Substitutions in a minibinder against a Streptomycetaceae toxin glutamine deamidase domain

The starting design is a 63-residue, three-helix minibinder that lays its first helix and the following loop against its target, a toxin glutamine deamidase domain-containing protein from Streptomycetaceae. Every structure and effect described here comes from computational prediction of the interface, not from measurement.

Target sequence: MALQLALRARRGPLADDPETGPRTIADSRPYGLPGGLGPVDPAHQAELERRVPVDEDGLPVRHPDPAVGGWAEAVNAGGHREPGRANNSLEIALSAVDTYTGRPTCAAPRIPTEGDAGERGARDRAERELGAPFRDLGDGGQAFTRLTDELRRAGHGAQAVLLTLDAYGRPHAWNAVNHRDAVSYLDHQLARHSPTPLHPATQGLWAIALSPEGRPLDLAAAG

Starting binder sequence: MEESLSEVILEVLFEMQFLWDYYPESEYSEEQFIEISEELAERVMRRLGLTREELERRIAERR

Predicted starting complex, target first:
């Protein structure tokens, strides 16, 4: 009973509201300087919506196959070489969760800045949107094994937002899904996917994982 | 309540995320990535009040 109330208090805006309809992570975007996001070109959002498969009622399919239809390439719009699209990986990772959940959401670009300031309020936004704190899974291959095992146990449609730190201290946010009982690693910033991790976690892996129903999974901590 | 090393690293990563978010095709040189790693370490040391030697010891103990 108390645990259910705590989980409800942590449920992010990705959960449907039957009275107002589905929300997306776009509702919580920080716009403008400092540290904010720019607007999404409506043509980019429309292109993503066109690529995501629809069901018999014309609604976006929940858990669309990342390898089919080219939707995974459209999450970051025109791609990482466009202004603000090589440093927006958290926004991309959140948009990818929406999209895999059946709510197509094109990622917003960062506004170019002269500093090393991160996205304004990024950690709080991610944890609120996903309904759980990031968990420290340790580093290297063991960290990925812990994540992979939990996603496999949770079944088709389970997914995660990953934050990795490589040997050079380079942070990156990206995704994993369990699609049809195979774990696929997704980097929508680069439009790549693989059955094995795309980036090293030499200095760390933190993650938030969700069940196929969109509820936080209790990830095993390193240690 | 004292912040853990893991929590401080995570917070600093979010502070630094936008500048060094893309690779392996980053336009940044290896020298620039080394500077990023030093900036990460400096921010962590500053937030925890650690010397470099103390930070290195705590990283080793984390594993």
């Amino acid at each position: 009973m108390a645990l259910q109330l705590a989980l409800r208090a942590r449920r992010g805006p990705l959960a449907d509201d039957p009275e107002t309809g589905p929300r997306t992570i776009a509702d919580s975007r920080p716009y403008g300087l400092p540290g904010g996001l720019g607007p999404v070109d409506p043509a980019h959002q429309a292109e993503l919506e066109r690529r995501v498969p629809v069901d018999e009622d014309g609604l976006p399919v929940r858990h669309p196959d990342p390898a089919v239809g080219g939707w995974a390439e459209a999450v970051n719009a025109g791609g990482h070489r466009e202004p603000g699209r090589a440093n927006n990986s958290l926004e991309i990772a959140l948009s990818a969760v929406d999209t895999y959940t059946g709510r197509p959401t094109c990622a917003a670009p960062r506004i170019p800045t002269e500093g090393d300031a991160g996205e304004r309020g990024a950690r709080d936004r991610a944890e609120r949107e996903l309904g759980a704190p990031f968990r420290d899974l340790g580093d290297g291959g063991q960290a990925f094994t812990r994540l992979t095992d939990e996603l496999r146990r949770a079944g088709h449609g389970a997914q995660a937002v990953l934050l990795t730190l490589d040997a050079y201290g380079r942070p990156h946010a990206w995704n994993a899904v369990n699609h049809r009982d195979a774990v696929s690693y997704l980097d929508h910033q680069l439009a790549r996917h693989s059955p094995t991790p795309l980036h090293p976690a030499t200095q760390g892996l933190w993650a938030i994982a969700l069940s196929p129903e969109g509820r936080p999974l209790d990830l095993a901590a390193a240690g | 309540m004292e912040e853990s090393l893991s929590e401080v690293i995570l917070e600093v990563l979010f502070e630094m995320q936008f500048l060094w978010d893309y690779y392996p095709e980053s336009e940044y040189s290896e020298e620039q990535f080394i500077e990023i790693s030093e900036e990460l370490a400096e921010r962590v040391m500053r937030r925890l009040g650690l010397t470099r030697e103390e930070l290195e010891r705590r990283i080793a103990e984390r594993r």

Residues numbered 80 and above belong to the target, and all others named here to the binder. On helix 1, I9, L10, L13 and F14 cover a largely hydrophobic target surface that includes F134, L163, L165 and W206. S6 hydrogen-bonds to D136 and W206, while E7 and E11 form salt bridges with R123. In the loop, F18 lies against N87, R110, A117 and G118, and Y22 against H80, A86 and L190. Helix 2 contributes F33 and L40. Each mutant is made from and compared with the reference, the best design so far, initially this one.

The E7L/Y22F mutant comes out far behind in the prediction. Leucine cannot keep the salt bridge to target R123, and phenylalanine removes the hydroxyl from a ring resting on H80, A86 and L190. The mutant has no reliable pose, and the two effects cannot be separated.

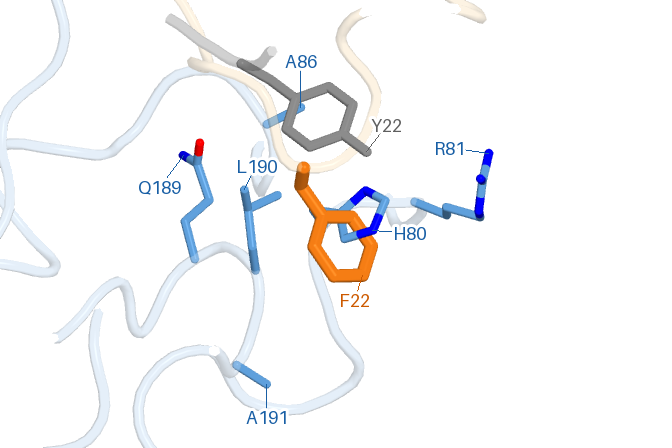
Y22F overlaid on the reference pose near target H80, A86 and L190, with the old side chain gray, the new one orange and target residues blue. Dashes in these pictures mark polar contacts in a single prediction; a bond that most other predictions lack is treated as absent in the text.

Combining L10I, E15I and E25V leaves the design far behind the reference. Originally, L10 contacts target R123, F134 and W206, E15 shares a backbone hydrogen bond with G118, and E25 pairs with R192. β-branched residues may strain helix 1, and valine forfeits the salt bridge, but the modelled complex is too uncertain to confirm either cause.

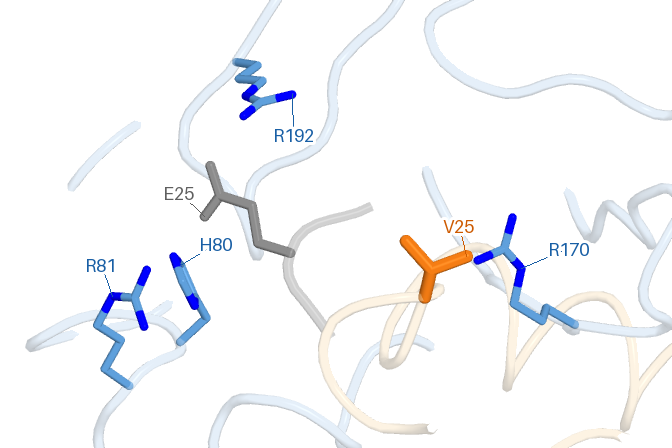
E25V overlaid on the reference pose near target H80, R81, R170 and R192.

With E7Q, E11P and F18W, the prediction puts the mutant far behind. The acidic partners of target R123 disappear, proline removes a backbone NH within a helix, and a larger ring replaces the one beside R110 and G118. Any of these could explain why no dependable pose emerges.

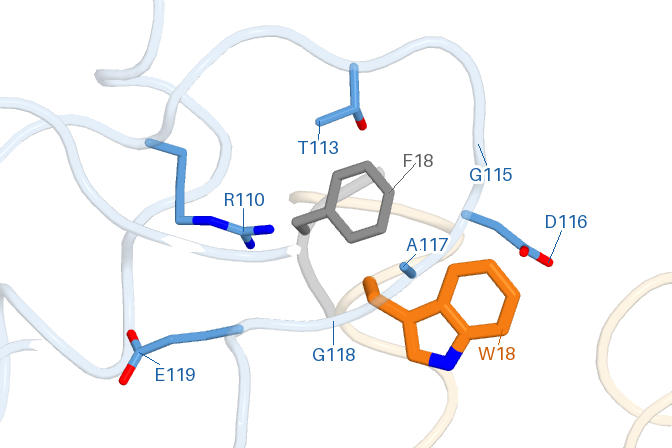
F18W overlaid on the reference pose near target R110, D116, A117 and G118.

The E15W/E30M/F33Y mutant trails by a wide margin and cannot be placed with confidence. In the reference, the E15 backbone bonds to target G118, F33 rests on Y168 and R170, and E30 has no persistent partner. No one substitution can be blamed.

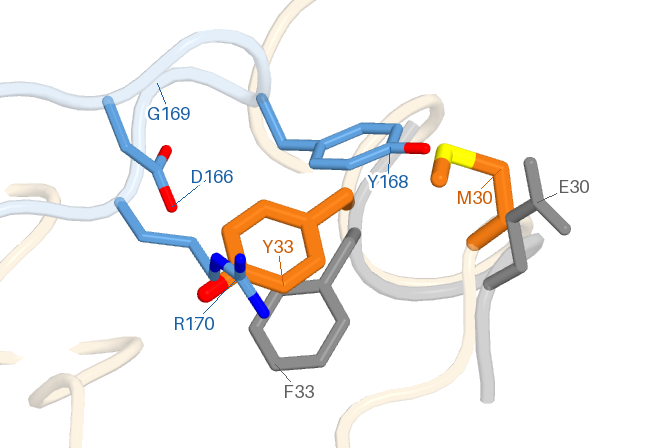
F33Y and E30M overlaid on the reference pose near target D166, Y168, G169 and R170.

E15F alone comes out far behind, with no settled pose. The reference contact with target G118 uses the backbone, which phenylalanine retains, so the side chain appears to matter indirectly. Added bulk or lost negative charge may disturb the region where helix 1 approaches the loop.

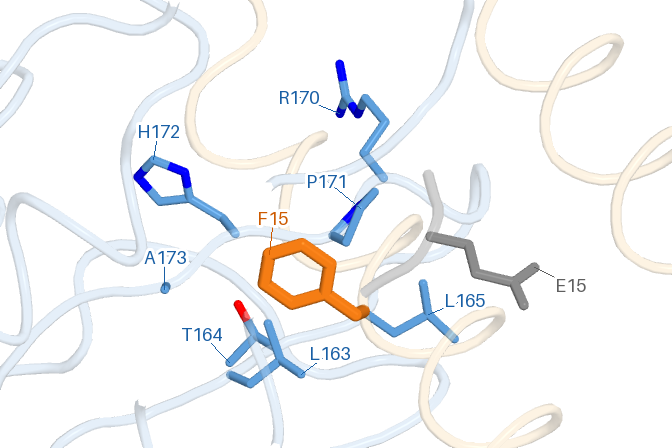
E15F overlaid on the reference pose near target L163, L165, P171 and H172.

E11Y drops the design far behind in the prediction. A neutral ring replaces a carboxylate paired with target R123, and the binder's placement becomes uncertain. The lost salt bridge is a plausible cause, although the size of tyrosine may contribute.

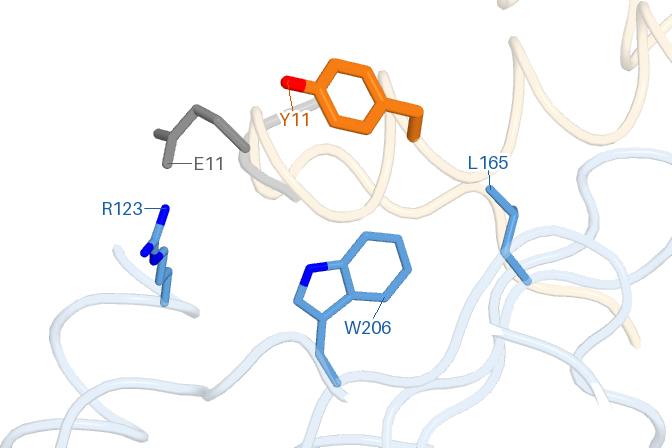
E11Y overlaid on the reference pose near target R123, L165 and W206.

Together, F14W and Q17Y land far behind the reference. F14 is surrounded by target L90, A122, R123, F134 and L163, whereas Q17 only grazes S89, L90 and P171. Enlarging both may overcrowd this region, though there is no trustworthy pose to show it.

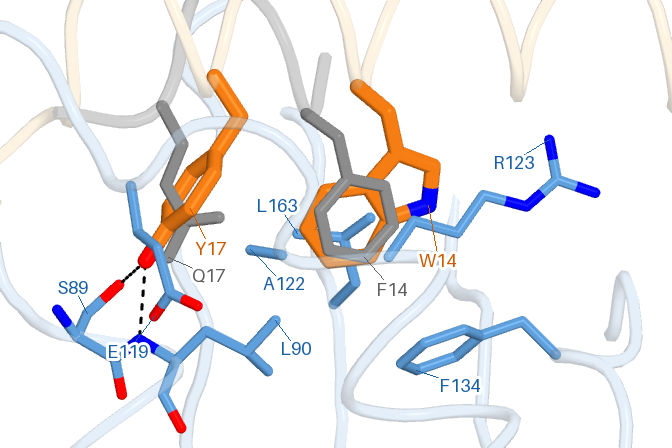
F14W and Q17Y with target S89, L90, R123, F134 and L163.

E11D comes out about level with the reference. Aspartate keeps the salt bridge to target R123, which suggests, given the tyrosine result, that charge matters here more than exact reach. Elsewhere, Q17 gains contact with D116 and A117, while L19 and R43 lose their interactions with D116 and E39 no longer lies near its like charge. The substitution is not kept.

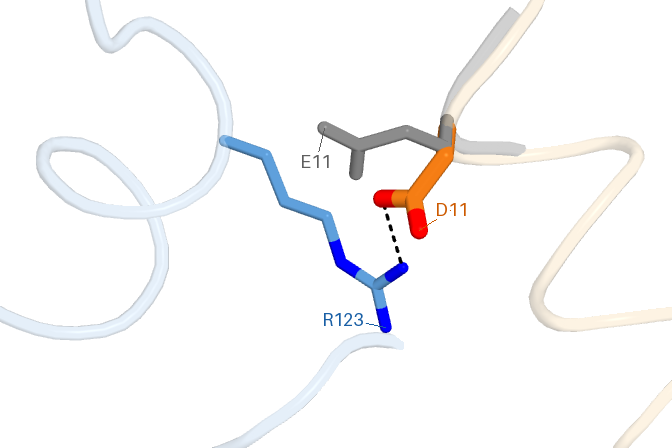
E11D with target R123.

The E25W/R62D mutant roughly ties in the prediction. W25 trades the salt bridge to target R192 for packing against Y168 and R170, and position 62 loses its pairing with D136 without finding another partner. The new packing may offset those losses. Neither substitution is carried forward.

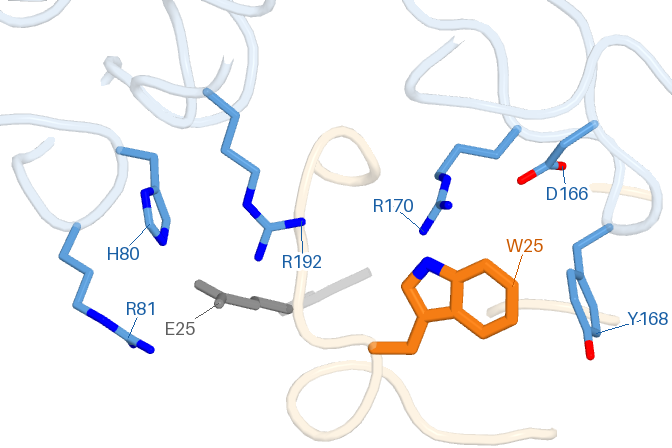
E25W with target Y168, R170 and R192.

E30L comes out far behind, without a reliable pose. E30, on helix 2, makes no lasting contact with the target, so the contacts do not explain this result.

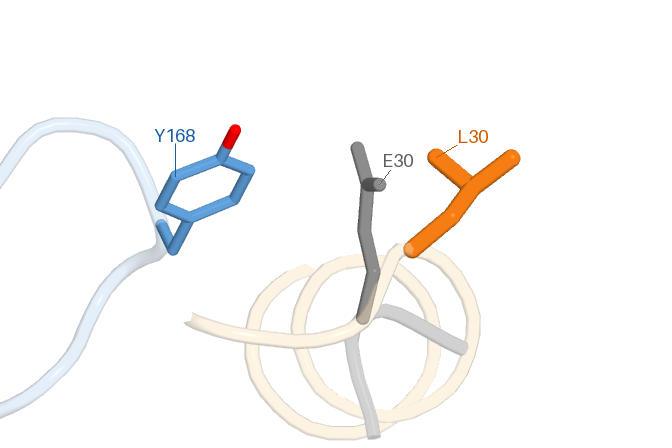
E30L overlaid on the reference pose near target Y168.

Introducing E15K, E25D and E30S puts the mutant far behind. The charge reverses at the position that bonds to target G118, the acid paired with R192 shortens, and position 30 loses its carboxylate. The pose is uncertain, but the result is consistent with the sensitivity seen in E15F and E30L.

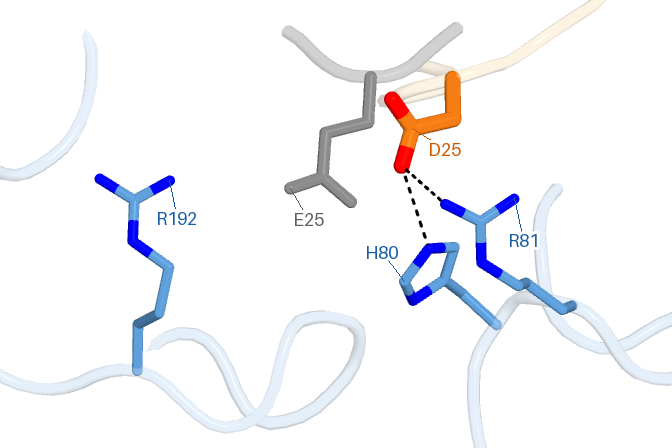
E25D with target H80, R81 and R192.

F18H comes out ahead in the prediction. Whereas phenylalanine lies against target N87, R110, A117 and G118, histidine contacts D116. Nearby, binder W20 gains contact with P171, and D21 loses a hydrogen bond to H172. A smaller, more polar residue may better suit this stretch of charged side chains and backbone, or may let the loop settle differently. This mutant becomes the reference.

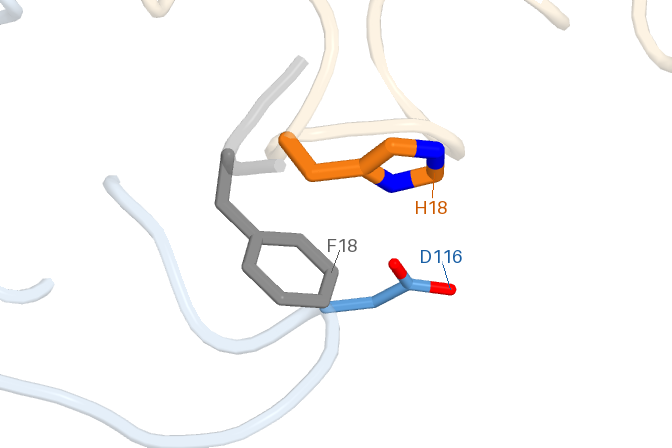
F18H with target D116, the earlier binder overlaid on the mutant's pose.

Adding L13G, Q17L and P24W moves the design ahead of that reference. G13 gives up leucine's contact with target W206 and only brushes L165 and P171. Position 17 shifts from G118 to L163, P171 and H172, bringing a nonpolar side chain to a largely nonpolar surface. W24 keeps proline's contact with L190 and extends to R192 and H199, both suitable partners for a broad aromatic ring. Binder M16 also replaces W20 against P171, and H18 engages N87 and R110. The added packing plausibly outweighs what L13 supplied, although no substitution is isolated. All three enter the reference.

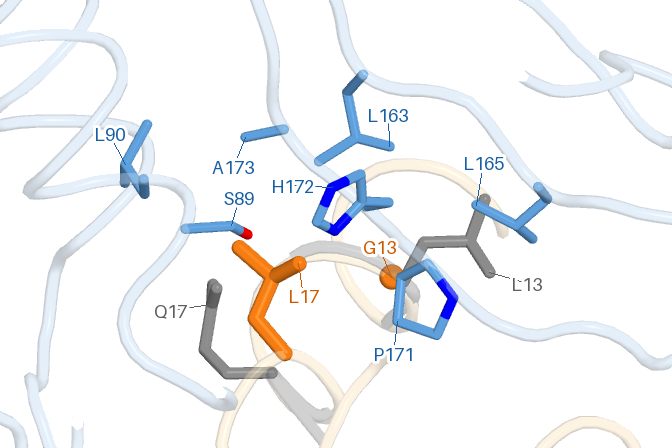
Q17L and L13G with target L163, L165, P171 and H172, the earlier binder overlaid on the mutant's pose.

The prediction places H18G with L40F ahead. H18 touches target R110 and hydrogen-bonds to N87 and A117, whereas G18 bonds to R110 through its backbone. Its neighbours draw in, with L17 forming a backbone-to-backbone hydrogen bond to E119 and L19 meeting A117 and G118. On helix 2, F40 retains L165 and also reaches G169 and Q203. The F14 contact with L90 and the R62 salt bridge to D136 are lost. Glycine may let the loop fit more closely while phenylalanine covers more surface, but their shares are unknown. Both are carried into the reference.

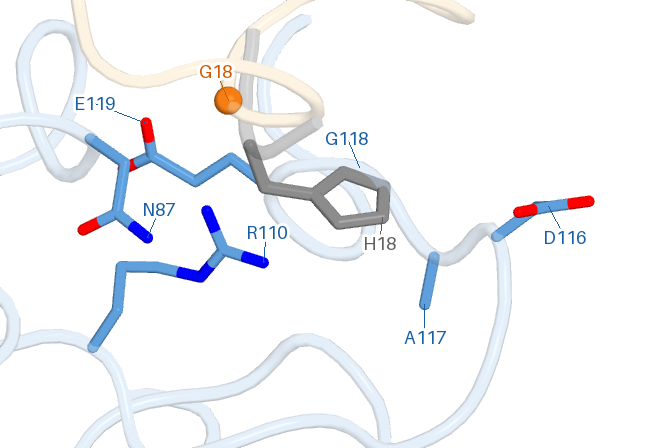
H18G with target N87, R110, A117, G118 and E119.

E7D leaves the prediction essentially unchanged. The shorter acid loses the salt bridge to target R123 and has no other consistent contact. That bridge therefore seems dispensable in this design, perhaps because E11 still pairs with R123. The reference keeps E7.

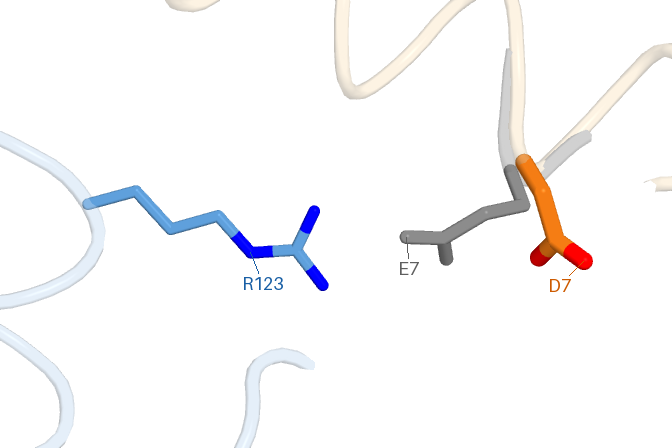
E7D with target R123.

The L19D/Y22P mutant falls far behind. Position 19 leaves target D116, A117 and G118 for N87 and S89, hydrogen-bonding to the latter. In the current reference, Y22 lies against R170, P171, H172 and H199 and makes backbone hydrogen bonds to A86 and Q189. Proline, which lacks both the aromatic ring and a backbone NH, retains only H172. Binder L17 also loses E119, L163 and H172. The loop appears to be displaced, and gains elsewhere, including the restored R62 bridge to D136, do not compensate.

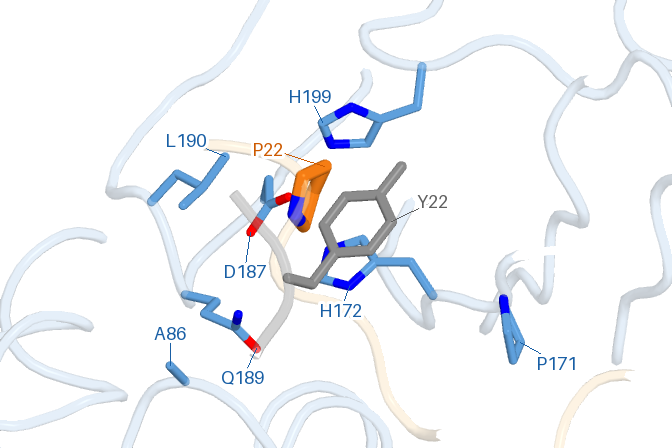
Y22P with target A86, P171, H172, Q189 and H199.

With L10I, G13T and F33Y, the mutant runs about even with the reference. I10 keeps target R123 and W206, Y33 keeps Y168 and R170, and T13 fills in against L163, L165 and P171, where glycine makes little contact. Y22 gains a hydrogen bond to H199, but S6 loses its bond to D136 and E7 its bridge to R123. Gains and losses may cancel, and the set is not adopted. L10I and F33Y are tolerated here, so their presence in earlier trailing mutants is weak evidence against them.

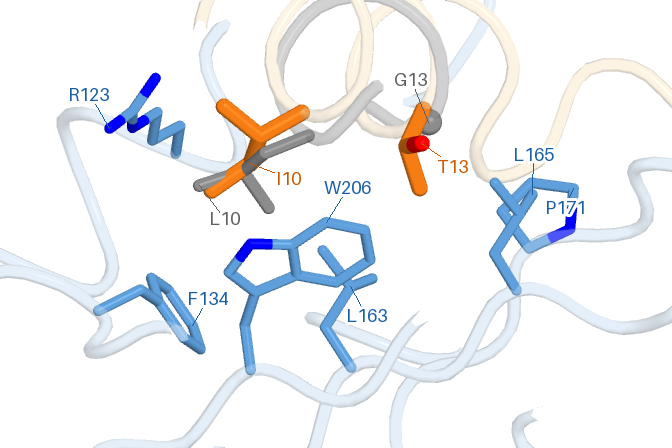
L10I and G13T with target R123, L163, L165, P171 and W206.

I9M with Y23A comes out neither clearly ahead nor behind. The longer methionine adds target L165 and Q203 to the existing W206 contact, while alanine keeps H80 but loses A86 and the backbone hydrogen bond to R170. Binder L10, F14 and L17 gain hydrophobic contacts as G18 and Y22 lose backbone bonds to R110 and Q189, respectively. Closer helix packing may balance a looser loop, and the reference stands.

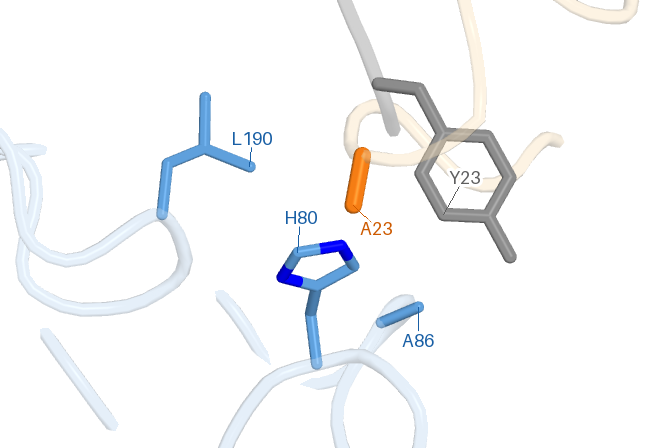
Y23A with target H80, A86 and L190.

The best design overall carries L13G, Q17L, F18G (by way of histidine), P24W and L40F. It comes out far ahead of the starting design in the prediction, with a confidently modelled interface.

Final binder sequence: MEESLSEVILEVGFEMLGLWDYYWESEYSEEQFIEISEEFAERVMRRLGLTREELERRIAERR

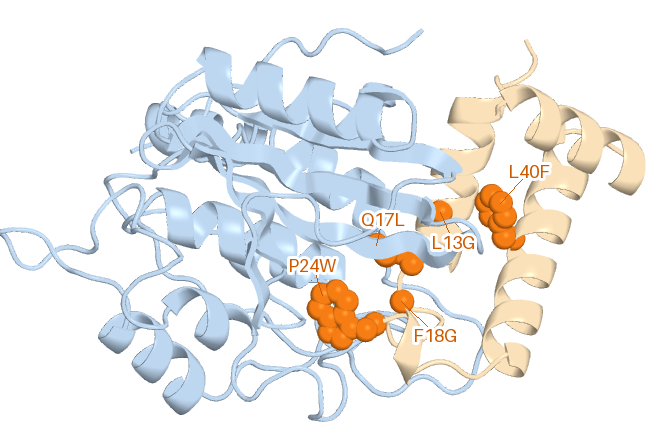
The whole final complex, with the target pale blue, the binder pale orange and side chains that differ from the start as orange spheres.

Against this target, the predictions favor a first helix with hydrophobic residues at positions 9 and 10 against W206, phenylalanine at 14 beside F134 and L163, and an acid of either length at 11 facing R123. The salt bridge from position 7 appears less important, and position 13 can be small. In the loop, they favor leucine at 17 against L163 and P171, glycine at 18 beside R110, leucine at 19 along D116 to G118, and aromatics at 22 and 24 reaching H172, L190 and H199, with the backbone free to hydrogen-bond. On helix 2, aromatics at 33 and 40 cover Y168, R170 and L165. Several of these preferences rest on substitutions made together.

The predictions argue against replacing the acid at binder position 11 with a neutral residue, enlarging 14 and 17 together, or combining aspartate at 19 with proline at 22. They also favor leaving E15 and E30 alone, since every mutant altering either comes out far behind, even though neither side chain has an evident partner on the target.